Mutations in a minibinder against a Porphyromonas DUF4298 domain-containing protein

The starting design was a 91-residue helical minibinder that laid helices 1 and 3 along the C-terminal helical region of its target, a DUF4298 domain-containing protein from Porphyromonas. All structures and binding outcomes here were computed, and nothing was measured.

Target sequence: MKEVINRVAQMEEATNRMNAANEALQATLEEWRKARTAFQEVHKYYYSQEWRDDVELSNQGKLPSDLPQGVLSEDWIYDVMGSNHFLALELIDAAMKLELYREDEQ

Starting design: MSDRVKRVIDLVKAMQAVSEEVVESLNGHPEGMKEAKKLVDDNSKKVNALLDEVYAKPDAPEKELIAILEKAFEILVKQMEKLKEIIERKR

The two are predicted to dock like this:
Amino acid sequence: MKEVINRVAQMEEATNRMNAANEALQATLEEWRKARTAFQEVHKYYYSQEWRDDVELSNQGKLPSDLPQGVLSEDWIYDVMGSNHFLALELIDAAMKLELYREDEQ
Amino acid sequence: MSDRVKRVIDLVKAMQAVSEEVVESLNGHPEGMKEAKKLVDDNSKKVNALLDEVYAKPDAPEKELIAILEKAFEILVKQMEKLKEIIERKR
């Protein structure tokens, strides 16, 4: 009887943890999706003449010194795009593992 | 063809598409890009042949179709690991 109680308690705790993790992931994915939508304009900007022109203004010291200008660096937008690609691969890998290793096919 | 099989096919294709984007992201690193492109192109032939197998027998048992798609996934997982190595070398 003690072993049954302990087993049920452990399964309840693990299920609660999975559910909480699912809810947290869902909220984060919603924000990530919104951020990716907003990032589409940044992607276009990086490959545009406007970006090149703005970089030149920055090089000439013509932009306010207190304006955050990280997006005008050669690397930052590029690095964020790369992080998005690898995170997408990680998400696809996770989804694939759930489909391929379903519990009802053990 | 079951919804599960269709979802796995979509995931295989999505993984291929994102891998192509990773190759393009190496355009500033010609040797890494060349290595990554050859890797992805060679594997694409193998993965597409496996997808063709699945499309050729859409009424086959789900377990059989999933087994073919597992082979495609194994190729793509190894590809992802190698692409990570190529990227790390460019840092």

In the middle of the interface, binder L11, V12 and M15 covered a nonpolar patch of target I92, A95 and M96, while binder F73 lay against target D93, M96, K97 and L100. At one end, binder R4 and R7 formed salt bridges with target E105 and E99, respectively. Toward the other, binder V22, L83, K84 and I87 gathered around target F86. Each variant was made from, and compared with, the best design so far, called the working design.

1. I66E/E70K was expected to hurt, so the start remained the working design. Binder E70 had rested against target L100, and binder I66 had grazed it. The variant could not be placed reliably on the target, leaving no new contacts to interpret. Putting a carboxylate at binder position 66, beside a leucine, may have been costly, but the mutations were not separated.

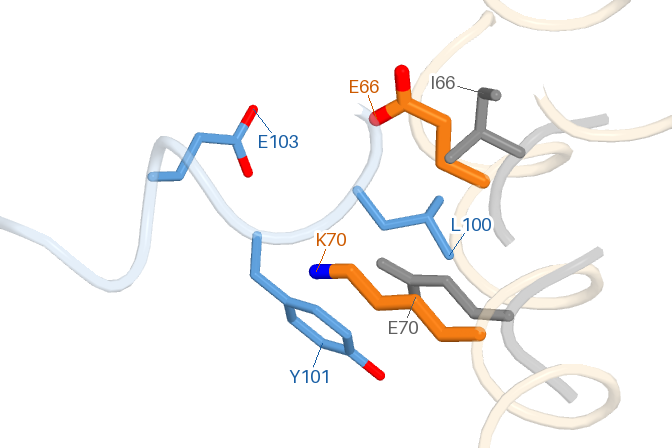
I66E/E70K near target L100, Y101 and E103, with old side chains in gray, new ones in orange and target residues in blue. Each close-up shows one of several predicted models, with close polar atoms joined by dashes; only those that persist from model to model count as bonds in the text.

2. G28K/F73H was expected to help a great deal and became the working design. Binder H73 kept the phenylalanine's packing against target M96, K97 and L100 and hydrogen-bonded to D93, plausibly because a polar ring suited this boundary between greasy and charged surface. In the binder loop, G28 had only brushed target Y78, whereas K28 made packing and backbone hydrogen-bond contacts there, hydrogen-bonded to target Y46 and formed a salt bridge with target E74. Either mutation, or both, could have driven the gain.

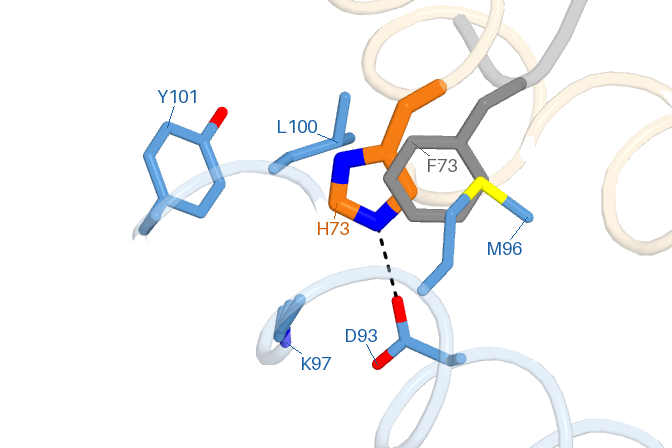
F73H among target D93, M96, K97, L100 and Y101.

3. M15V/V77I was expected to hurt and was dropped. Binder M15 had spanned target I92 and M96, but the shorter valine reached only I92. Binder residue 77 stayed marginal, skimming target D93 and now K97. Poorer coverage of the nonpolar patch seemed the likelier cause.

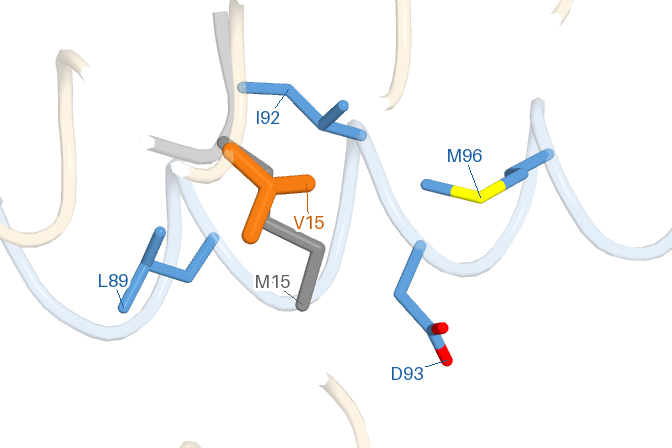
M15V facing target L89, I92, D93 and M96.

4. With E70K/L83V, the change was expected to help, and both mutations were carried forward. Binder K70 extended the contact with target L100 to Y101, perhaps because lysine's long methylene chain lay well against the ring. Binder residue 83 traded a faint contact with target L89 for one with F86, and binder K84 regained its salt bridge to target E90. The result also cast more suspicion on I66E in variant 1.

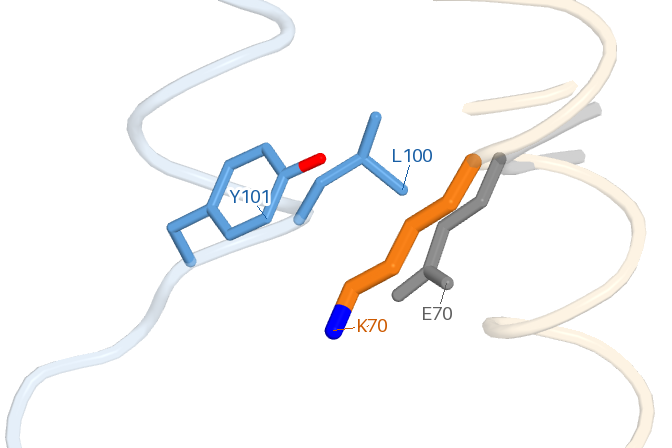
E70K beside target L100 and Y101.

5. R4E/R91A was expected to hurt. Binder R4 had hydrogen-bonded to the backbone of target E99, leaned on R102 and paired with E105. Glutamate lost all of this and put a negative charge near target E99, while binder A91 gave up a hydrogen bond to target S83. Charge reversal beside an acidic region was a plausible culprit.

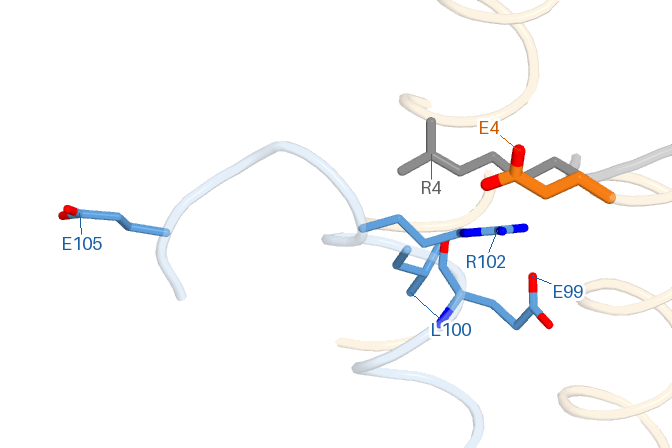
R4E near target E99, L100, R102 and E105.

6. M15F/I87H was expected to make little difference and was not kept. Binder F15 added target L89 to its contacts with I92 and M96, and binder H87 settled against target Y78, G82 and F86, where isoleucine had hardly reached F86. Lost hydrogen bonds from binder E21 and S25 to target H85 and Y78 may have offset the extra packing.

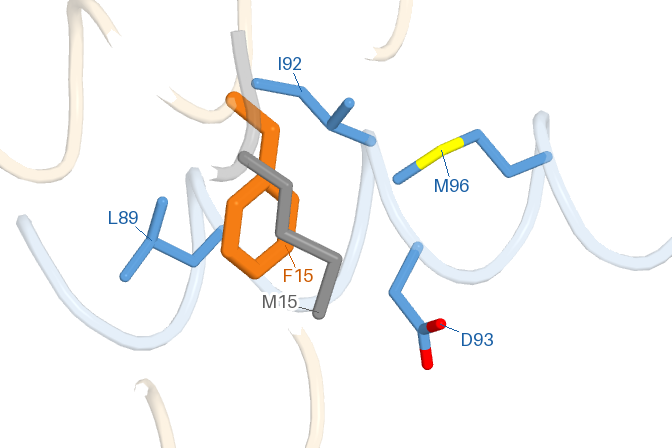
M15F with target L89, I92, D93 and M96.

7. I87H/K90M was expected neither to help nor to hurt. Binder H87 sat more closely against target F86 than isoleucine had, but this time missed Y78 and G82. Neither lysine nor methionine at binder position 90 held a lasting contact, so that swap probably mattered little.

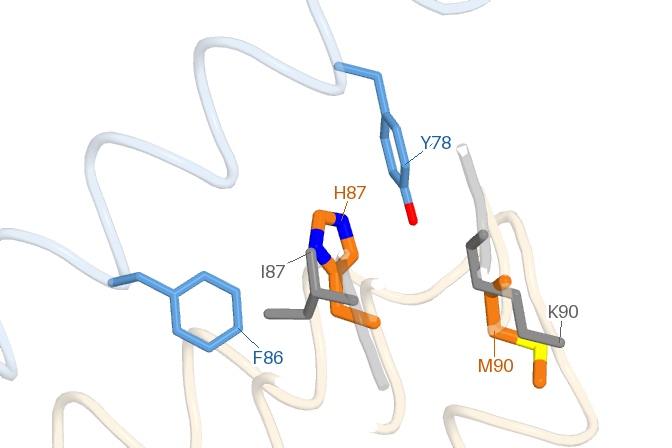
I87H/K90M with target Y78 and F86.

8. M15F/V83L/I87H was expected to help, and this variant became the working design. Binder F15 again covered target L89, I92 and M96, and the restored binder L83 pressed against target F86, which valine had only grazed. Binder H87 lay against target Y78, G82 and F86 and now formed backbone hydrogen bonds with Y78. Only position 83 distinguished this binder from variant 6, so leucine made the difference in this background, perhaps by seating the end of helix 3 more snugly.

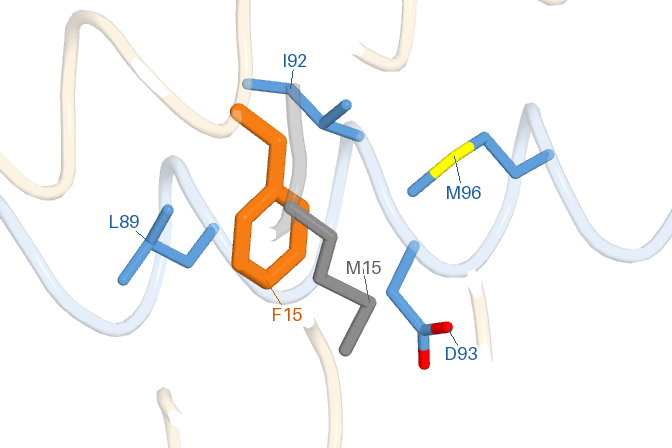
M15F set against target L89, I92, D93 and M96.

9. The pair L26V/K84M was expected to hurt. Binder M84 still touched target F86 but could not replace the lysine's salt bridge to E90. Binder V26 exchanged leucine's packing against target Y78 for a backbone hydrogen bond there and contact with F86. The missing charge pair may have contributed, as may binder F15 losing target M96.

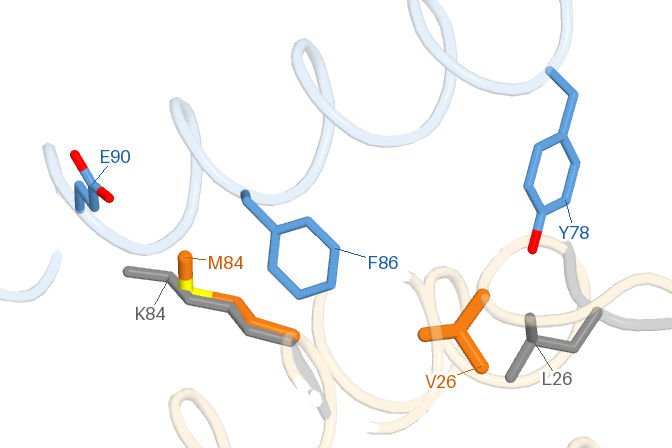
L26V/K84M near target Y78, F86 and E90, with the old binder overlaid on the new pose.

10. No real change was expected from E24Y/K70Q/H87Y. Binder Y87 kept the histidine's contacts and added a hydrogen bond to the backbone of target G82. Binder Q70 retained target L100 and Y101 and bonded to the L100 backbone, while binder residue 24 stayed at the fringe of target Y47. This suggested that position 87 accepted either ring and that position 70 did not need a positive charge.

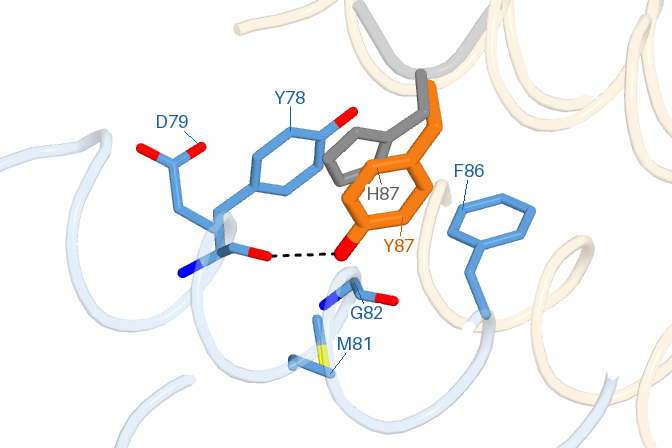
H87Y among target Y78, D79, M81, G82 and F86.

11. R4V/L83V was expected to hurt. Binder V4 kept only the contact with target R102, losing the hydrogen bond to E99 and the salt bridge to E105. Binder V83 still met target F86, but binder K84 no longer paired with target E90. Both mutations were suspect, given variants 5 and 8.

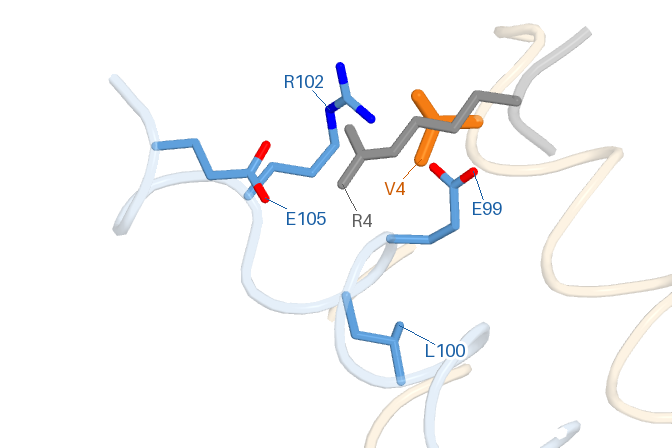
R4V beside target E99, L100, R102 and E105.

12. For S25L/H87Y/K90F, the expected effect was neutral. Binder L25 added target H85 to its contacts with Y47 and M81, binder Y87 again bonded to the backbone of target G82, and binder residue 90 went from skimming target Y78 to a backbone hydrogen bond with it. The contacts did not explain why these additions brought no benefit.

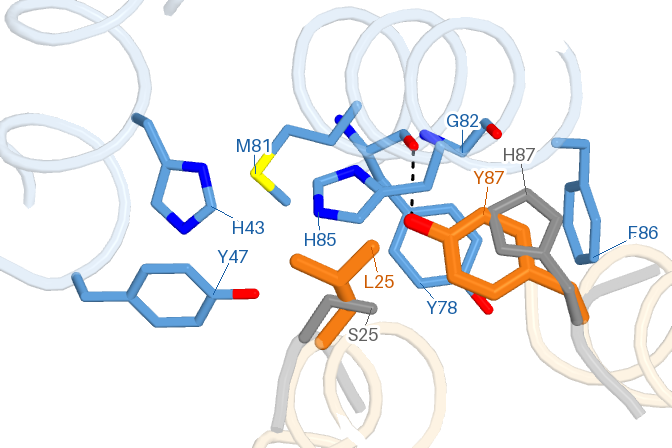
S25L/H87Y with target H43, Y47, Y78, M81, G82, H85 and F86.

13. F15V/N27V was expected to hurt and was set aside. Binder V15 held on to target L89 and I92 but lost M96, echoing variant 3, so reach across this patch probably mattered. Binder residue 27 also left target Y47 for a glancing contact with Y78 and may have shared the blame.

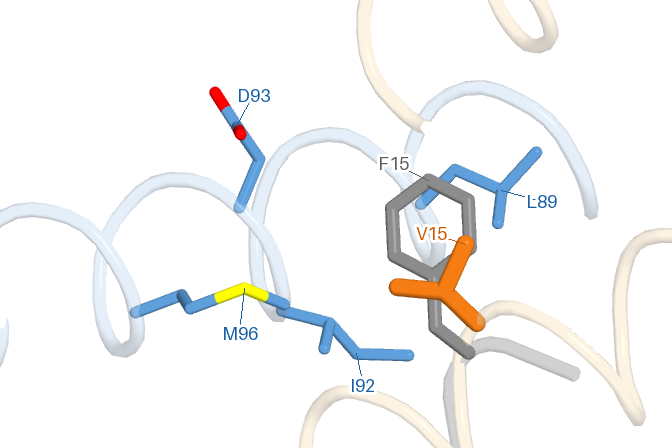
F15V opposite target L89, I92, D93 and M96.

14. The lysine substitutions H87K/R91K were expected to hurt. Binder K87 retained target F86 but lost the packing against Y78 and G82 and the hydrogen bonds with Y78. Binder K91 made no stable contact, whereas arginine had touched target Y78 and paired with D79. A flexible chain at binder position 87 was probably a poor substitute for a flat ring over the space left by the target's glycine.

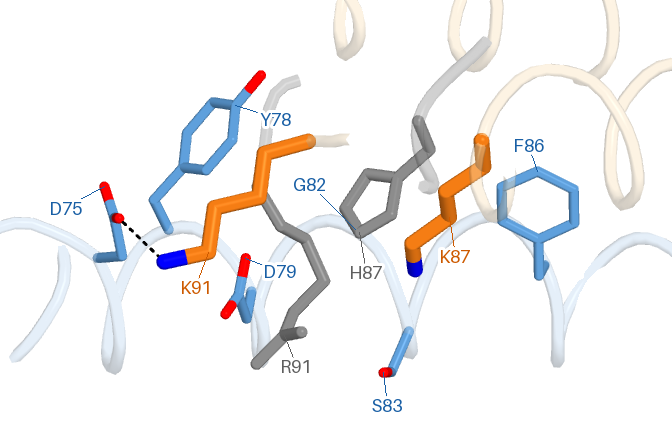
H87K/R91K near target D75, Y78, D79, G82, S83 and F86.

15. S44T/V77K was expected to leave binding much as it was. Binder residue 44, on helix 2, had no persistent target contact before or after. Binder K77, like valine, only brushed target D93, so placing opposite charges near each other did not produce a salt bridge.

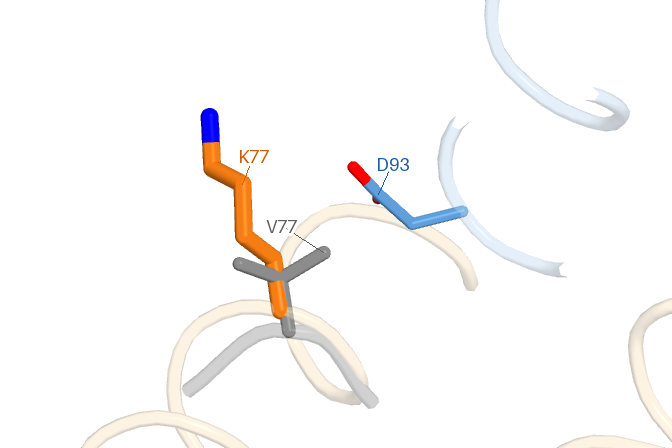
V77K next to target D93.

16. Together, A14L/V22L/M80L were expected to hurt. Binder L14 made firmer contact with target I92, binder L22 kept target H85 and F86, and binder L80 held target L89 while exchanging E90 for F86. Nearby, binder S25 lost target Y47 and M81, and binder L26 lost its packing against target Y78. Extra bulk may have shifted helix 1, though no single mutation could be blamed.

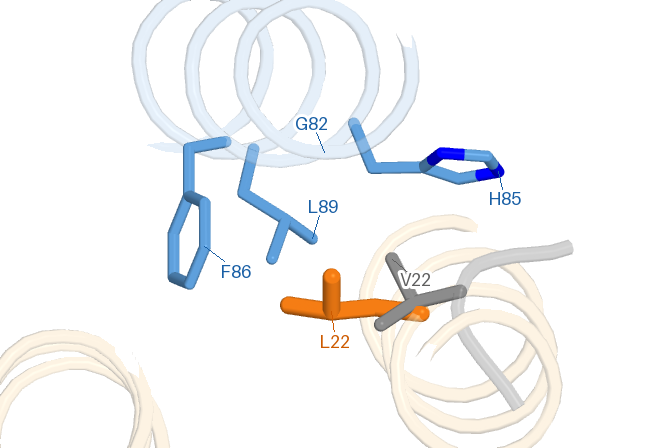
V22L facing target G82, H85, F86 and L89.

17. R4Y/F15L/E21T was expected to hurt badly. Binder Y4 preserved the contacts with target E99 and R102 but lacked the salt bridge to E105. Binder L15 touched target I92 and D93 while giving up L89 and M96. Binder T21 sat closer to target H85, but binder L11 lost target I92. Weakening the charged end and the nonpolar center together could account for the size of the drop.

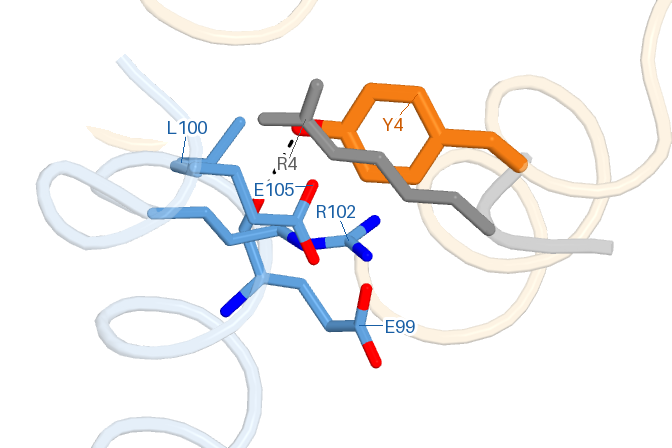
R4Y with target E99, L100, R102 and E105.

18. K70Y/R91N was expected to have little effect. Binder Y70 only skimmed target L100, where lysine had covered L100 and Y101, and binder N91 lost target Y78 and D79. Binder K90 may have compensated by reaching target Y78 and forming a salt bridge with D75.

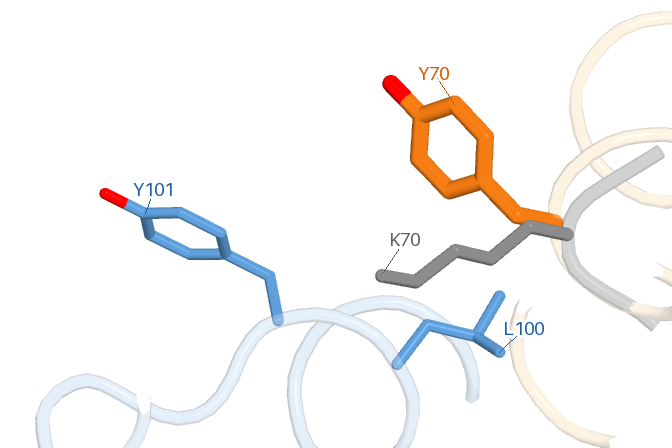
K70Y alongside target L100 and Y101.

19. L26M/R91G was expected to be about neutral and was not adopted. Binder M26 loosened the contact with target Y78, and binder G91 lost the arginine's interactions. Binder K90 took over the salt bridge to target D79, again suggesting that a neighboring positive residue could stand in for R91.

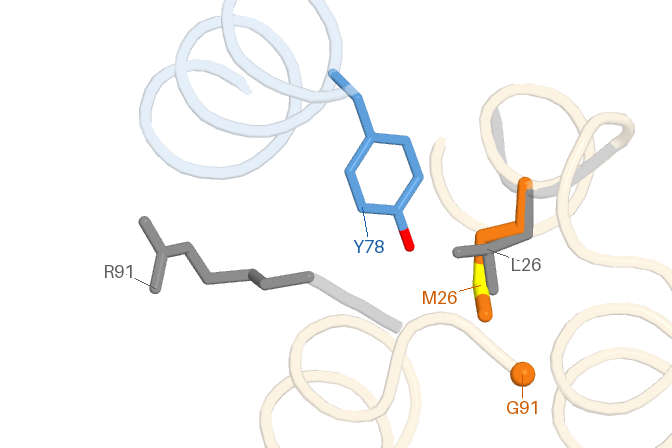
L26M/R91G around target Y78, with the old binder overlaid on the new pose.

The best design overall was variant 8, which carried M15F/G28K/E70K/F73H/I87H relative to the start, with position 83 back at leucine. It was predicted to be far better than the starting design, and its interface was modelled with confidence.

Final design: MSDRVKRVIDLVKAFQAVSEEVVESLNKHPEGMKEAKKLVDDNSKKVNALLDEVYAKPDAPEKELIAILKKAHEILVKQMEKLKEIHERKR

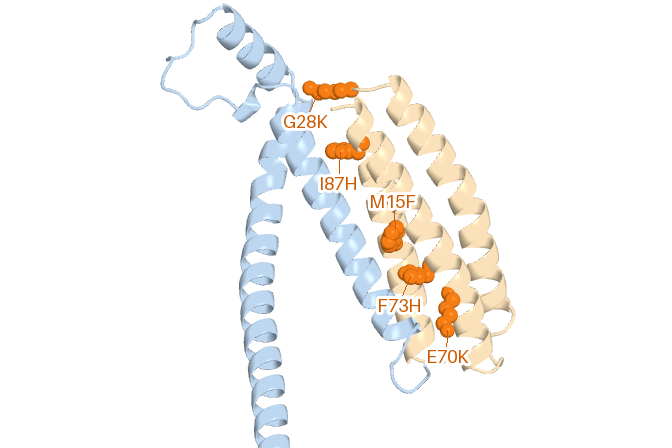
The final complex, with the target in pale blue, the binder in pale orange and side chains that differ from the start as orange spheres.

For this target, the predictions favored a well-covered nonpolar center. Binder L11 and a long or aromatic residue at position 15 spanned target I92 and M96, with F15 also reaching target L89. Every variant with valine or leucine at 15 fared worse, though always alongside other mutations. Around target F86, the favored binder residues were V22, M80, L83 and a ring at 87, either histidine or tyrosine, that extended to target Y78 and G82.

Around that center, the predictions favored side chains that could both pack and make polar contacts: binder R4 toward target E99 and E105, binder H73 toward target D93, binder K84 toward target E90, and binder K28 toward target Y46 and Y47. Lysine or glutamine at binder position 70 covered target L100 and Y101, while binder positions 24, 44, 90 and 91 appeared more forgiving. The changes to avoid, as far as these combined mutations could show, were replacing binder R4 or K84, shortening residue 15, putting lysine at 87, crowding positions 14 and 22, and placing an acid at 66.